The target was dihydroorotase from Flavobacteriales.

Target sequence: MKKLCLLLLLATSFTFANNSNPQNTPQIGDVLVINAPSNNAYKHVDFPKLNTIVKRGGIATYKGVIGKHVVVKKVNTQNDGSTEVVLESKNKDKFFRFLKTVKADYHKSLESGEISKI

Starting nanobody, numbered sequentially along the chain: EVQVVESGGGLVQPGGSLRLSCAASGFDPSKYTYAIGWYRQAPGNQHERVAIILDSGSTYYPDSVKGRFTISRDNAKNTGYLQMNSLKSEDTAVYYCATLLFSKTRIPAKYWGQGTQVTVSS

In silico complex, binder last:
């Protein structure tokens, strides 16, 4: 009885918490987390390369965006059927001191771990 | 320790209105900011977010409820509200409040209420 009730509650909570959108489609207003990239290079979140960041007067590191909360501002379906999201810092500050928004391939960014859902 | 409690559900006729409340407690409001989201789930369906209000005050709605539902918050009471107008039978669902807590030093956490039933029927 206690074990069964606990399992049901945990399963319900995990399912509900993991699916804020019925078809894994992003919604405007979703809050996501930026994670560390593989080999210090983002493949699916379109952050500038580090040398571009320096040329634009920013700091040459991704540390300032890792762990950052971002909001989906726009959702675009691309010609190849992929889903592009336009992301803004939740606090509306600029990435690297100059970039207001960043585009990402939503599903590939999730799959690679470059972003995660809350 | 963090608790989220919904209230205000019930039975209403089509075209009617309801106001849901979401009271959040169990956290230090001087150390955390928060967003409040309202989700609904009808039998046999996956859940759908119908409104969110961020700690900035920005609000977002899907097209299915835009213009009919309004989310608001009272930061003094740590309470969010969902005003639902022009209700349709398709709005029948269990409505859940979620509170997303943000802090400088911790990974954000989402806390769910137990749900409140809204039934729109003649």

All structures and changes in binding were computed, not measured.

## Design 1

The binder swaps L54Y and D55G in CDR2, with F102L in CDR3, scored far below the starting design. Originally, L54 lay against target V71, D55 formed a salt bridge with target K90, and F102 covered target V31, H69 and K90. The variant could not be placed reliably, and any of these altered contacts may have been responsible.

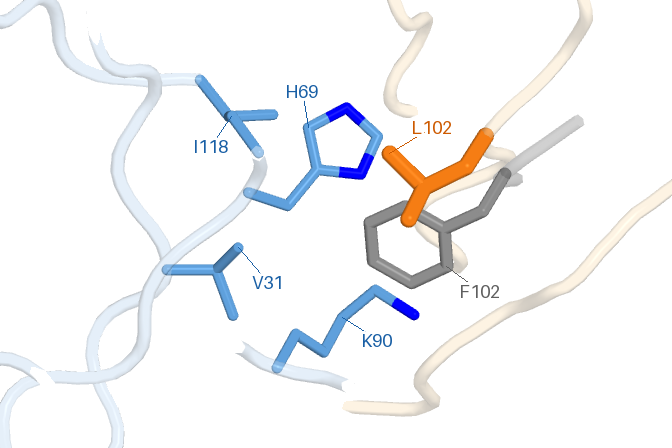
F102L overlaid on the earlier pose, with the old side chain gray, the new one orange, and target V31, H69, K90 and I118 blue. In every panel, a dashed line is a polar contact in that particular model; a bond that most other predictions lack is treated as absent in the text.

## Design 2

With D55N and S56D in CDR2 and K104G in CDR3, the modelled interface deteriorated sharply. No dependable binding mode emerged. Of the replaced residues, only D55 had held a steady contact, so removing its charge opposite target K90 was a plausible cause.

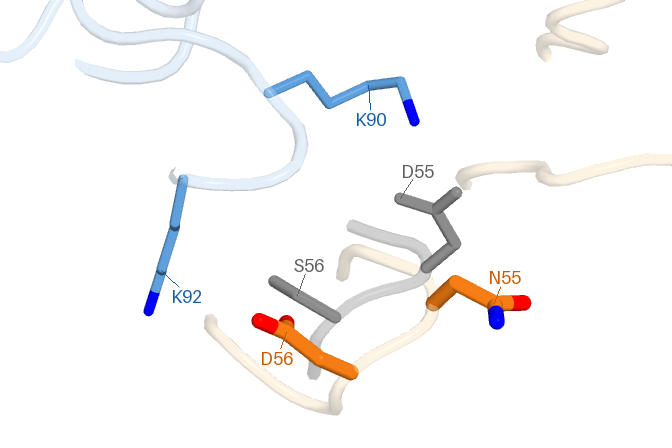
D55N and S56D overlaid on the earlier pose, near target K90 and K92.

## Design 3

Pairing L54Y with the CDR3 swap L100D was expected to give a much weaker binder. L54 and L100 had rested on target V71 and I118, respectively. A carboxylate would suit the nonpolar I118 poorly, although the variant's position was too uncertain to confirm this or exclude crowding by the tyrosine.

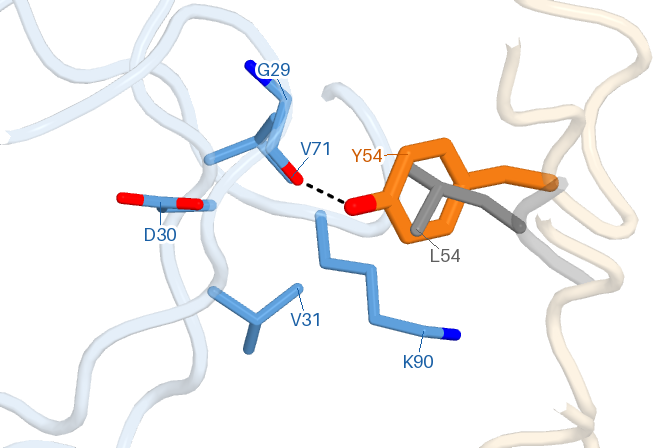
L54Y with target V31, V71 and K90.

## Design 4

A design carrying I36M in CDR1, S56D in CDR2 and K110R in CDR3 scored below the start, which remained the working design. Of these positions, only K110 had engaged the target, through a hydrogen bond to the backbone of I118. Arginine preserves the charge, and without a reliable pose the decline went unexplained.

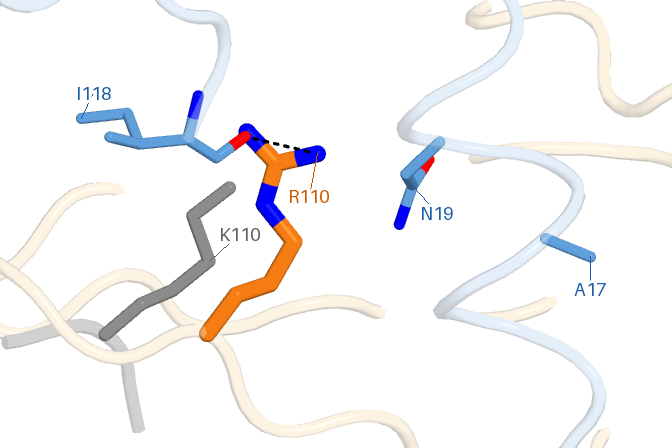
K110R with target A17, N19 and I118.

## Design 5

S58D in CDR2 and T105G in CDR3 improved the modelled interface, and both entered the working design. S58 had only grazed target K92, whereas the longer, negatively charged aspartate formed a salt bridge with it. The binder shifted, and its framework Q46 left target P22. The bridge offered a likely explanation, but glycine could also have altered the loop, although position 105 made no lasting contact in either form.

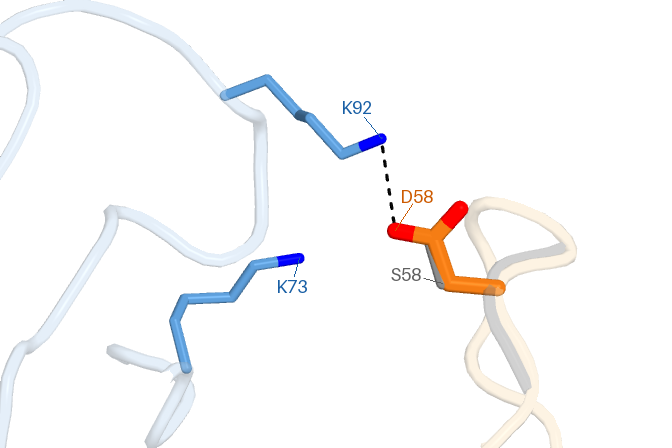
S58D near target K73 and K92, with the old binder overlaid on the new pose.

## Design 6

The CDR3 swaps S103N, P108V and K110R scored far below the new working design. P108 had sat against target H69 and I118, while S103 and K110 made only marginal contact. The variant had no well-defined placement, perhaps because the proline ring had supplied both packing and loop rigidity.

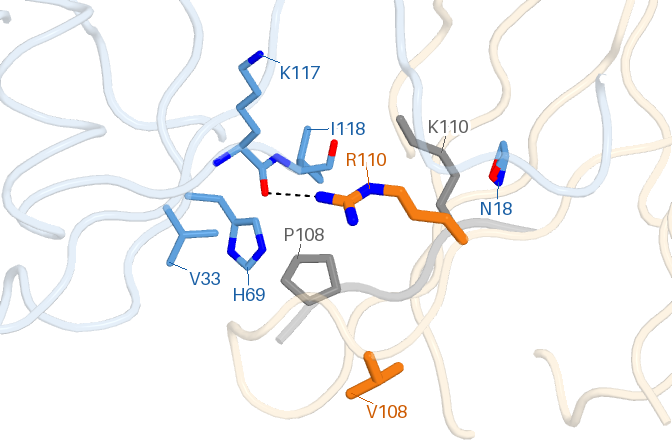
K110R and P108V with target N18, V33, H69 and I118.

## Design 7

After T33E in CDR1 and Y60W in CDR2, the modelled interface deteriorated greatly. E33 turned a glancing contact with target K90 into a salt bridge. W60 still covered target I28, G29 and V71, but lacked the tyrosine's hydrogen bond to target K73. As the binder moved, R49 lost its packing on target Q27, and L54 left target V71. These losses apparently outweighed the added charge pair.

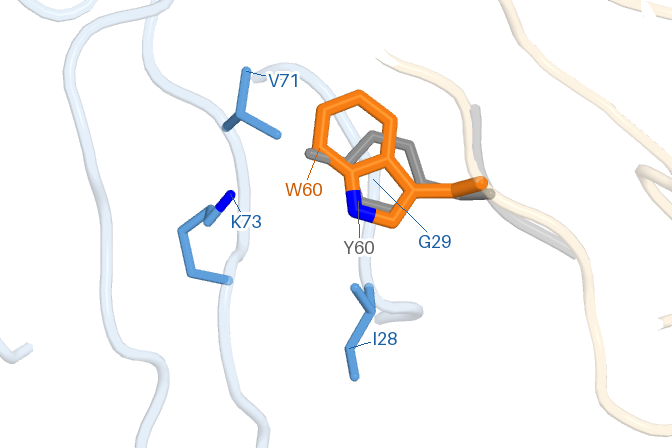
Y60W with target I28, G29, V71 and K73.

## Design 8

A much weaker binder was expected from L100W, R106H and K110T, all in CDR3. L100 had packed against target I118, whereas R106 and K110 only brushed the target. Tryptophan may have been too bulky for the leucine's place, but no trustworthy pose was available to show it.

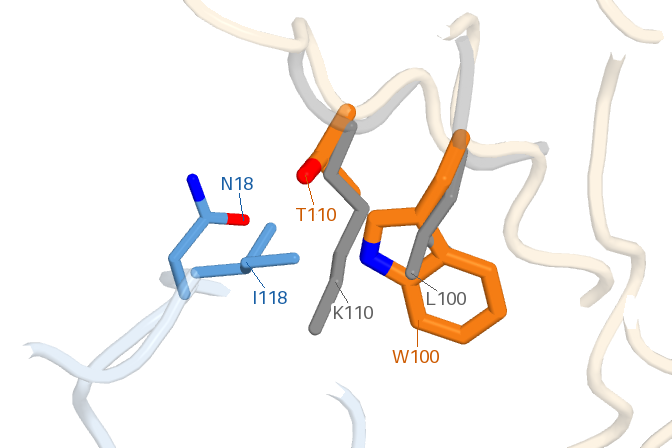
L100W and K110T overlaid on the earlier pose, near target N18 and I118.

## Design 9

K31I and A35D in CDR1, together with K110Y in CDR3, scored above the working design and were carried forward. Where A35 had made no steady contact, D35 formed a salt bridge with target K90. Y110 packed against target I118, which the lysine had scarcely reached, and binder F102 also met I118 in the shifted pose. Position 31 stayed out of contact. Both charge pairing and nonpolar packing may have contributed.

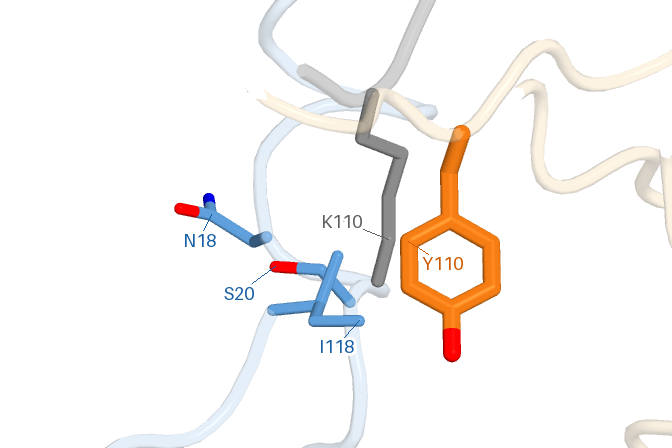
K110Y with target N18, S20 and I118.

## Design 10

The modelled interface deteriorated markedly with D55S and Y60F in CDR2 and Y110A in CDR3. The pose shifted, and serine reduced the salt bridge with target K90 to a hydrogen bond. F60 kept the ring's packing but had no hydroxyl to offer target K73, and A110 lost contact with target I118. The individual costs could not be separated.

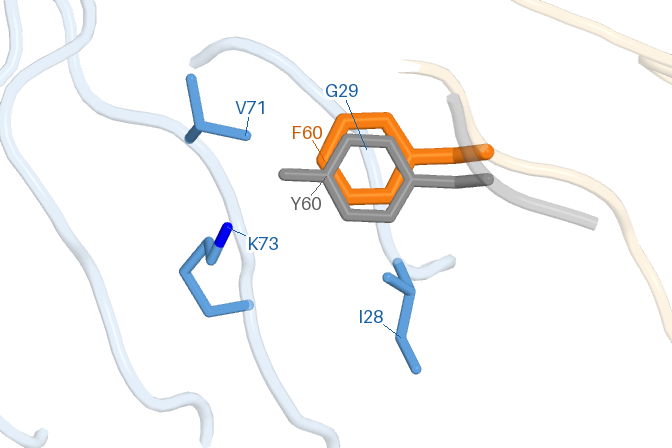
Y60F with target I28, G29, V71 and K73.

## Design 11

Introducing D35W in CDR1 and D58W in CDR2 gave a design that scored far below the working one. The aspartates had paired with target K90 and K92, respectively. Large neutral rings cannot form those salt bridges, which may explain why no convincing complex was predicted.

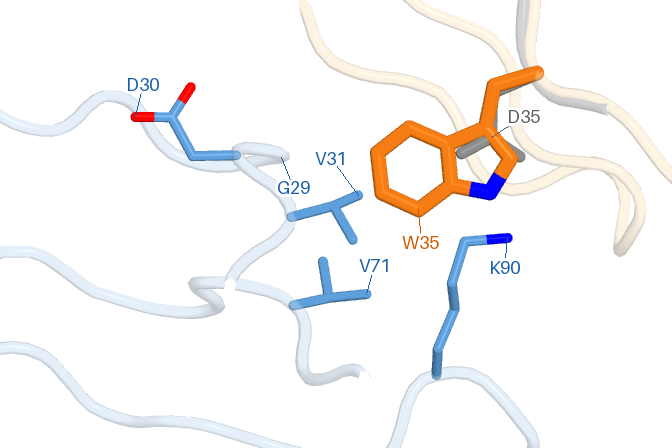
D35W overlaid on the earlier pose, near target V31, V71 and K90.

## Design 12

The design with Y34R and I36M in CDR1 and D55S in CDR2 was expected to be a weaker binder. Positions 34 and 36 had no stable target contact before or after. S55 again made a hydrogen bond to target K90 in place of a salt bridge, and binder H47 left target P22 as the pose shifted. The lost charge was a reasonable suspect, though indirect CDR1 effects remained possible.

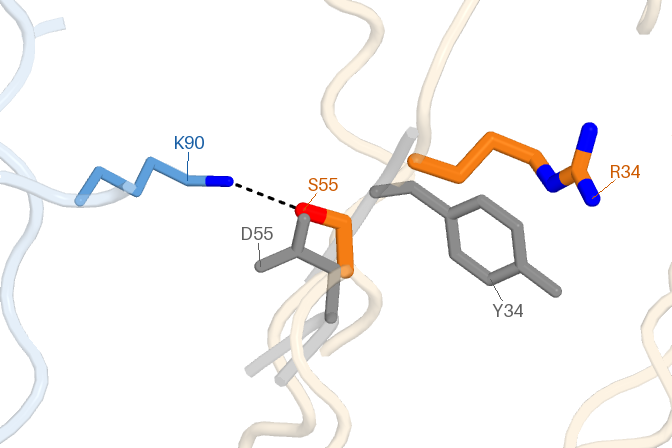
D55S and Y34R with target K90.

## Design 13

With G105T, I107P and Y110A in CDR3, the modelled interface improved, and this became the working design. Positions 105, restored to threonine, and 107 remained without steady contacts. Here A110 retained packing on target I118, unlike in design 10, so a ring was not essential there. Binder P108 gained contact with target V33, and framework R49 with target G29. Replacing glycine and adding proline may have stiffened the loop in a favorable shape.

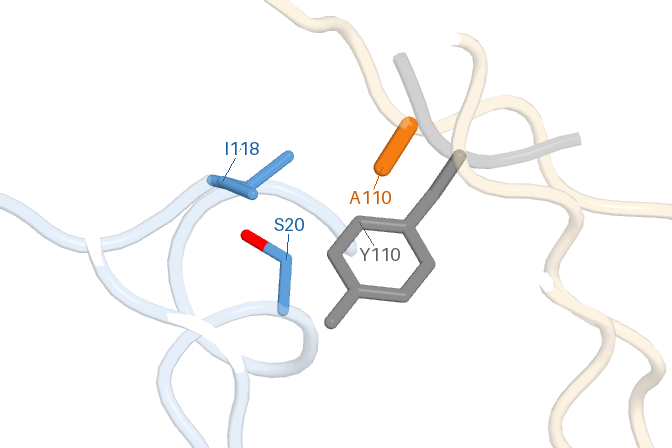
Y110A with target S20 and I118.

## Design 14

D58T and Y60F in CDR2, combined with F102W in CDR3, scored far below the working design. The swaps removed the charge facing target K92 and the hydroxyl facing target K73, and enlarged a ring seated among target V31, H69, K90 and I118. Any of these could have mattered, and the variant's orientation was unresolved.

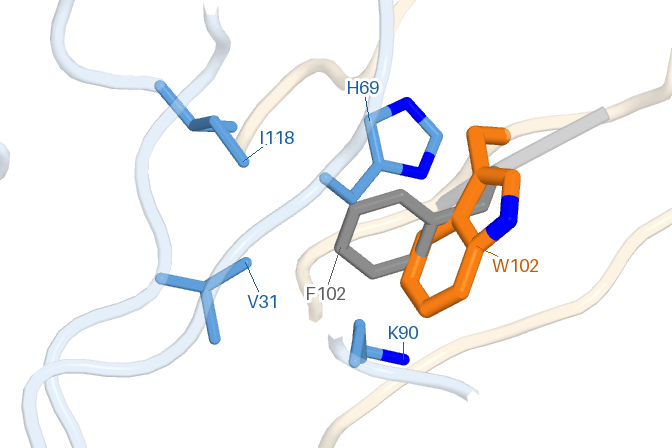
F102W overlaid on the earlier pose, among target V31, H69, K90 and I118.

## Design 15

The CDR2 pair D58W and Y60N was expected to produce a far weaker binder. Tryptophan could not reproduce the D58 salt bridge to target K92, and asparagine lacked the broad ring that had covered target I28, G29 and V71. Their actual contacts could not be predicted with confidence.

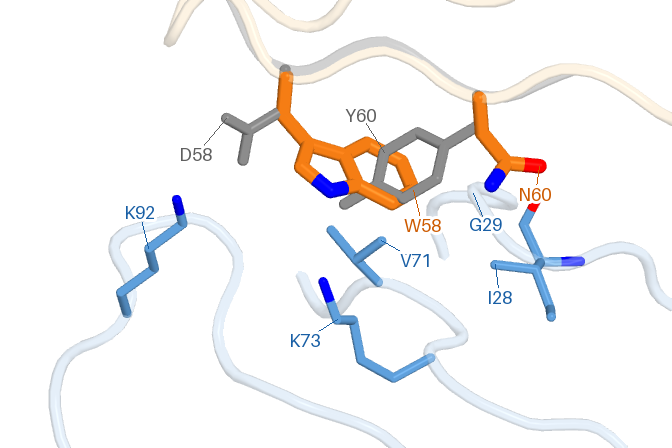
Y60N and D58W overlaid on the earlier pose, near target I28, V71, K73 and K92.

## Design 16

When D55N in CDR2 accompanied P107K and P108S in CDR3, the modelled interface deteriorated severely. D55 had paired with target K90 and P108 had lain against target V33 and I118, while P107 had no steady partner. No reliable arrangement was found, possibly because the swaps both removed a charge and loosened the loop.

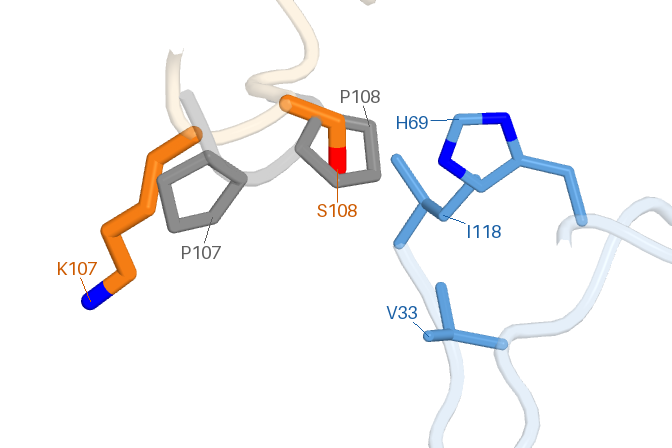
P108S and P107K overlaid on the earlier pose, near target V33, H69 and I118.

## Design 17

D28N in CDR1 with D55S in CDR2 scored below the working design. Binder position 28 stayed out of contact, S55 exchanged the salt bridge to target K90 for a hydrogen bond, and A110 slipped off target I118. As in designs 10 and 12, a neutral hydroxyl seemed an inadequate substitute for the carboxylate.

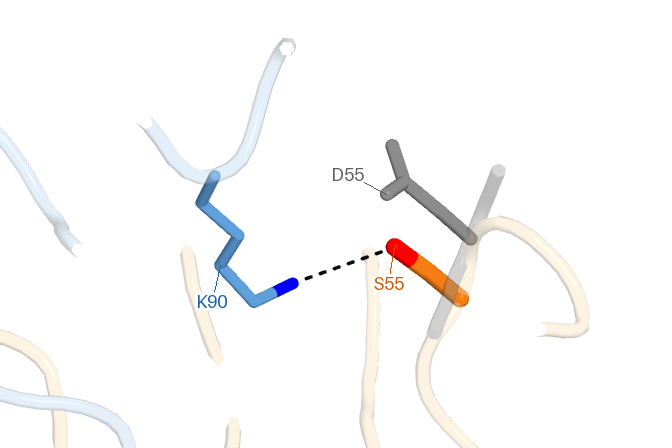
D55S with target K90.

## Design 18

The CDR3 swaps F102Y, P108Q and A109V were expected to yield a much weaker binder. Y102 hydrogen-bonded to target K90 but left V31. Q108 gained a backbone-to-backbone hydrogen bond with target I118 but left V33, and position 109 moved from grazing target I118 to grazing N18. In the shifted pose, binder L54 reached target K90, but A110 lost target I118, and R49 lost its backbone hydrogen bond to target Q27 and its packing on G29. The new polar contacts apparently did not compensate.

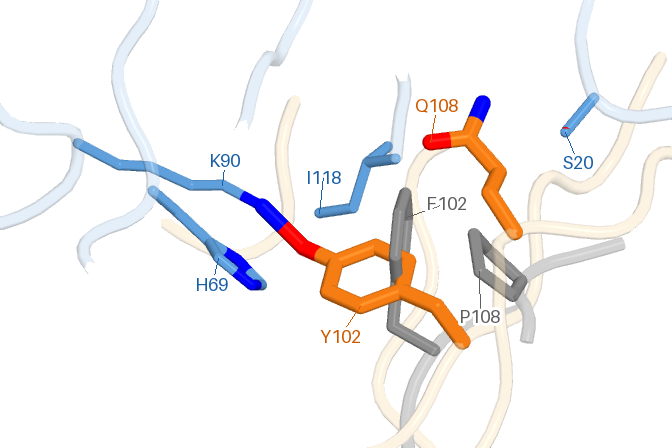
F102Y and P108Q near target H69, K90 and I118, with the old binder overlaid on the new pose.

## Overall ranking and target preferences

Design 13 was the best of the series and scored far above the start, from which it differed by K31I, A35D, S58D, I107P and K110A.

Final sequence: EVQVVESGGGLVQPGGSLRLSCAASGFDPSIYTYDIGWYRQAPGNQHERVAIILDSGDTYYPDSVKGRFTISRDNAKNTGYLQMNSLKSEDTAVYYCATLLFSKTRPPAAYWGQGTQVTVSS

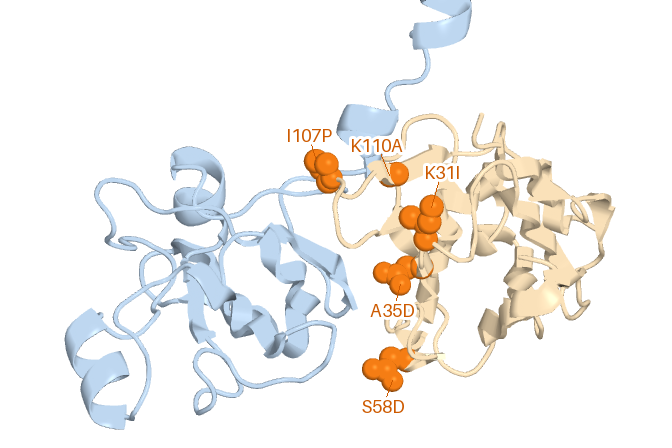
The whole final complex, with the target pale blue, the binder pale orange and side chains that differ from the start as orange spheres.

The predictions favored acidic binder residues facing the target's loop lysines: D35 and D55 for K90, and D58 for K92. They also favored tyrosine at binder position 60, whose ring covered target I28, G29 and V71 while its hydroxyl reached K73.

In CDR3, the preferred arrangement gathered nonpolar L100, F102, P108 and A110 around target I118, with F102 extending to target V31, H69 and K90, and P108 to V33. Position 110 accommodated tyrosine or alanine, apparently depending on its surroundings. Framework residues, which were never varied, completed the modelled interface: R49 formed a salt bridge with target D30 and contacted Q27 through G29, Y39 lay on target P22, and Y96 and W112 met target F16.

The predictions disfavored designs that neutralized the interface aspartates, replaced Y60 or P108, put charge or bulk at position 100, or changed the size or polarity of F102. Because every design combined swaps, these preferences were inferred from patterns across the series rather than from isolated effects.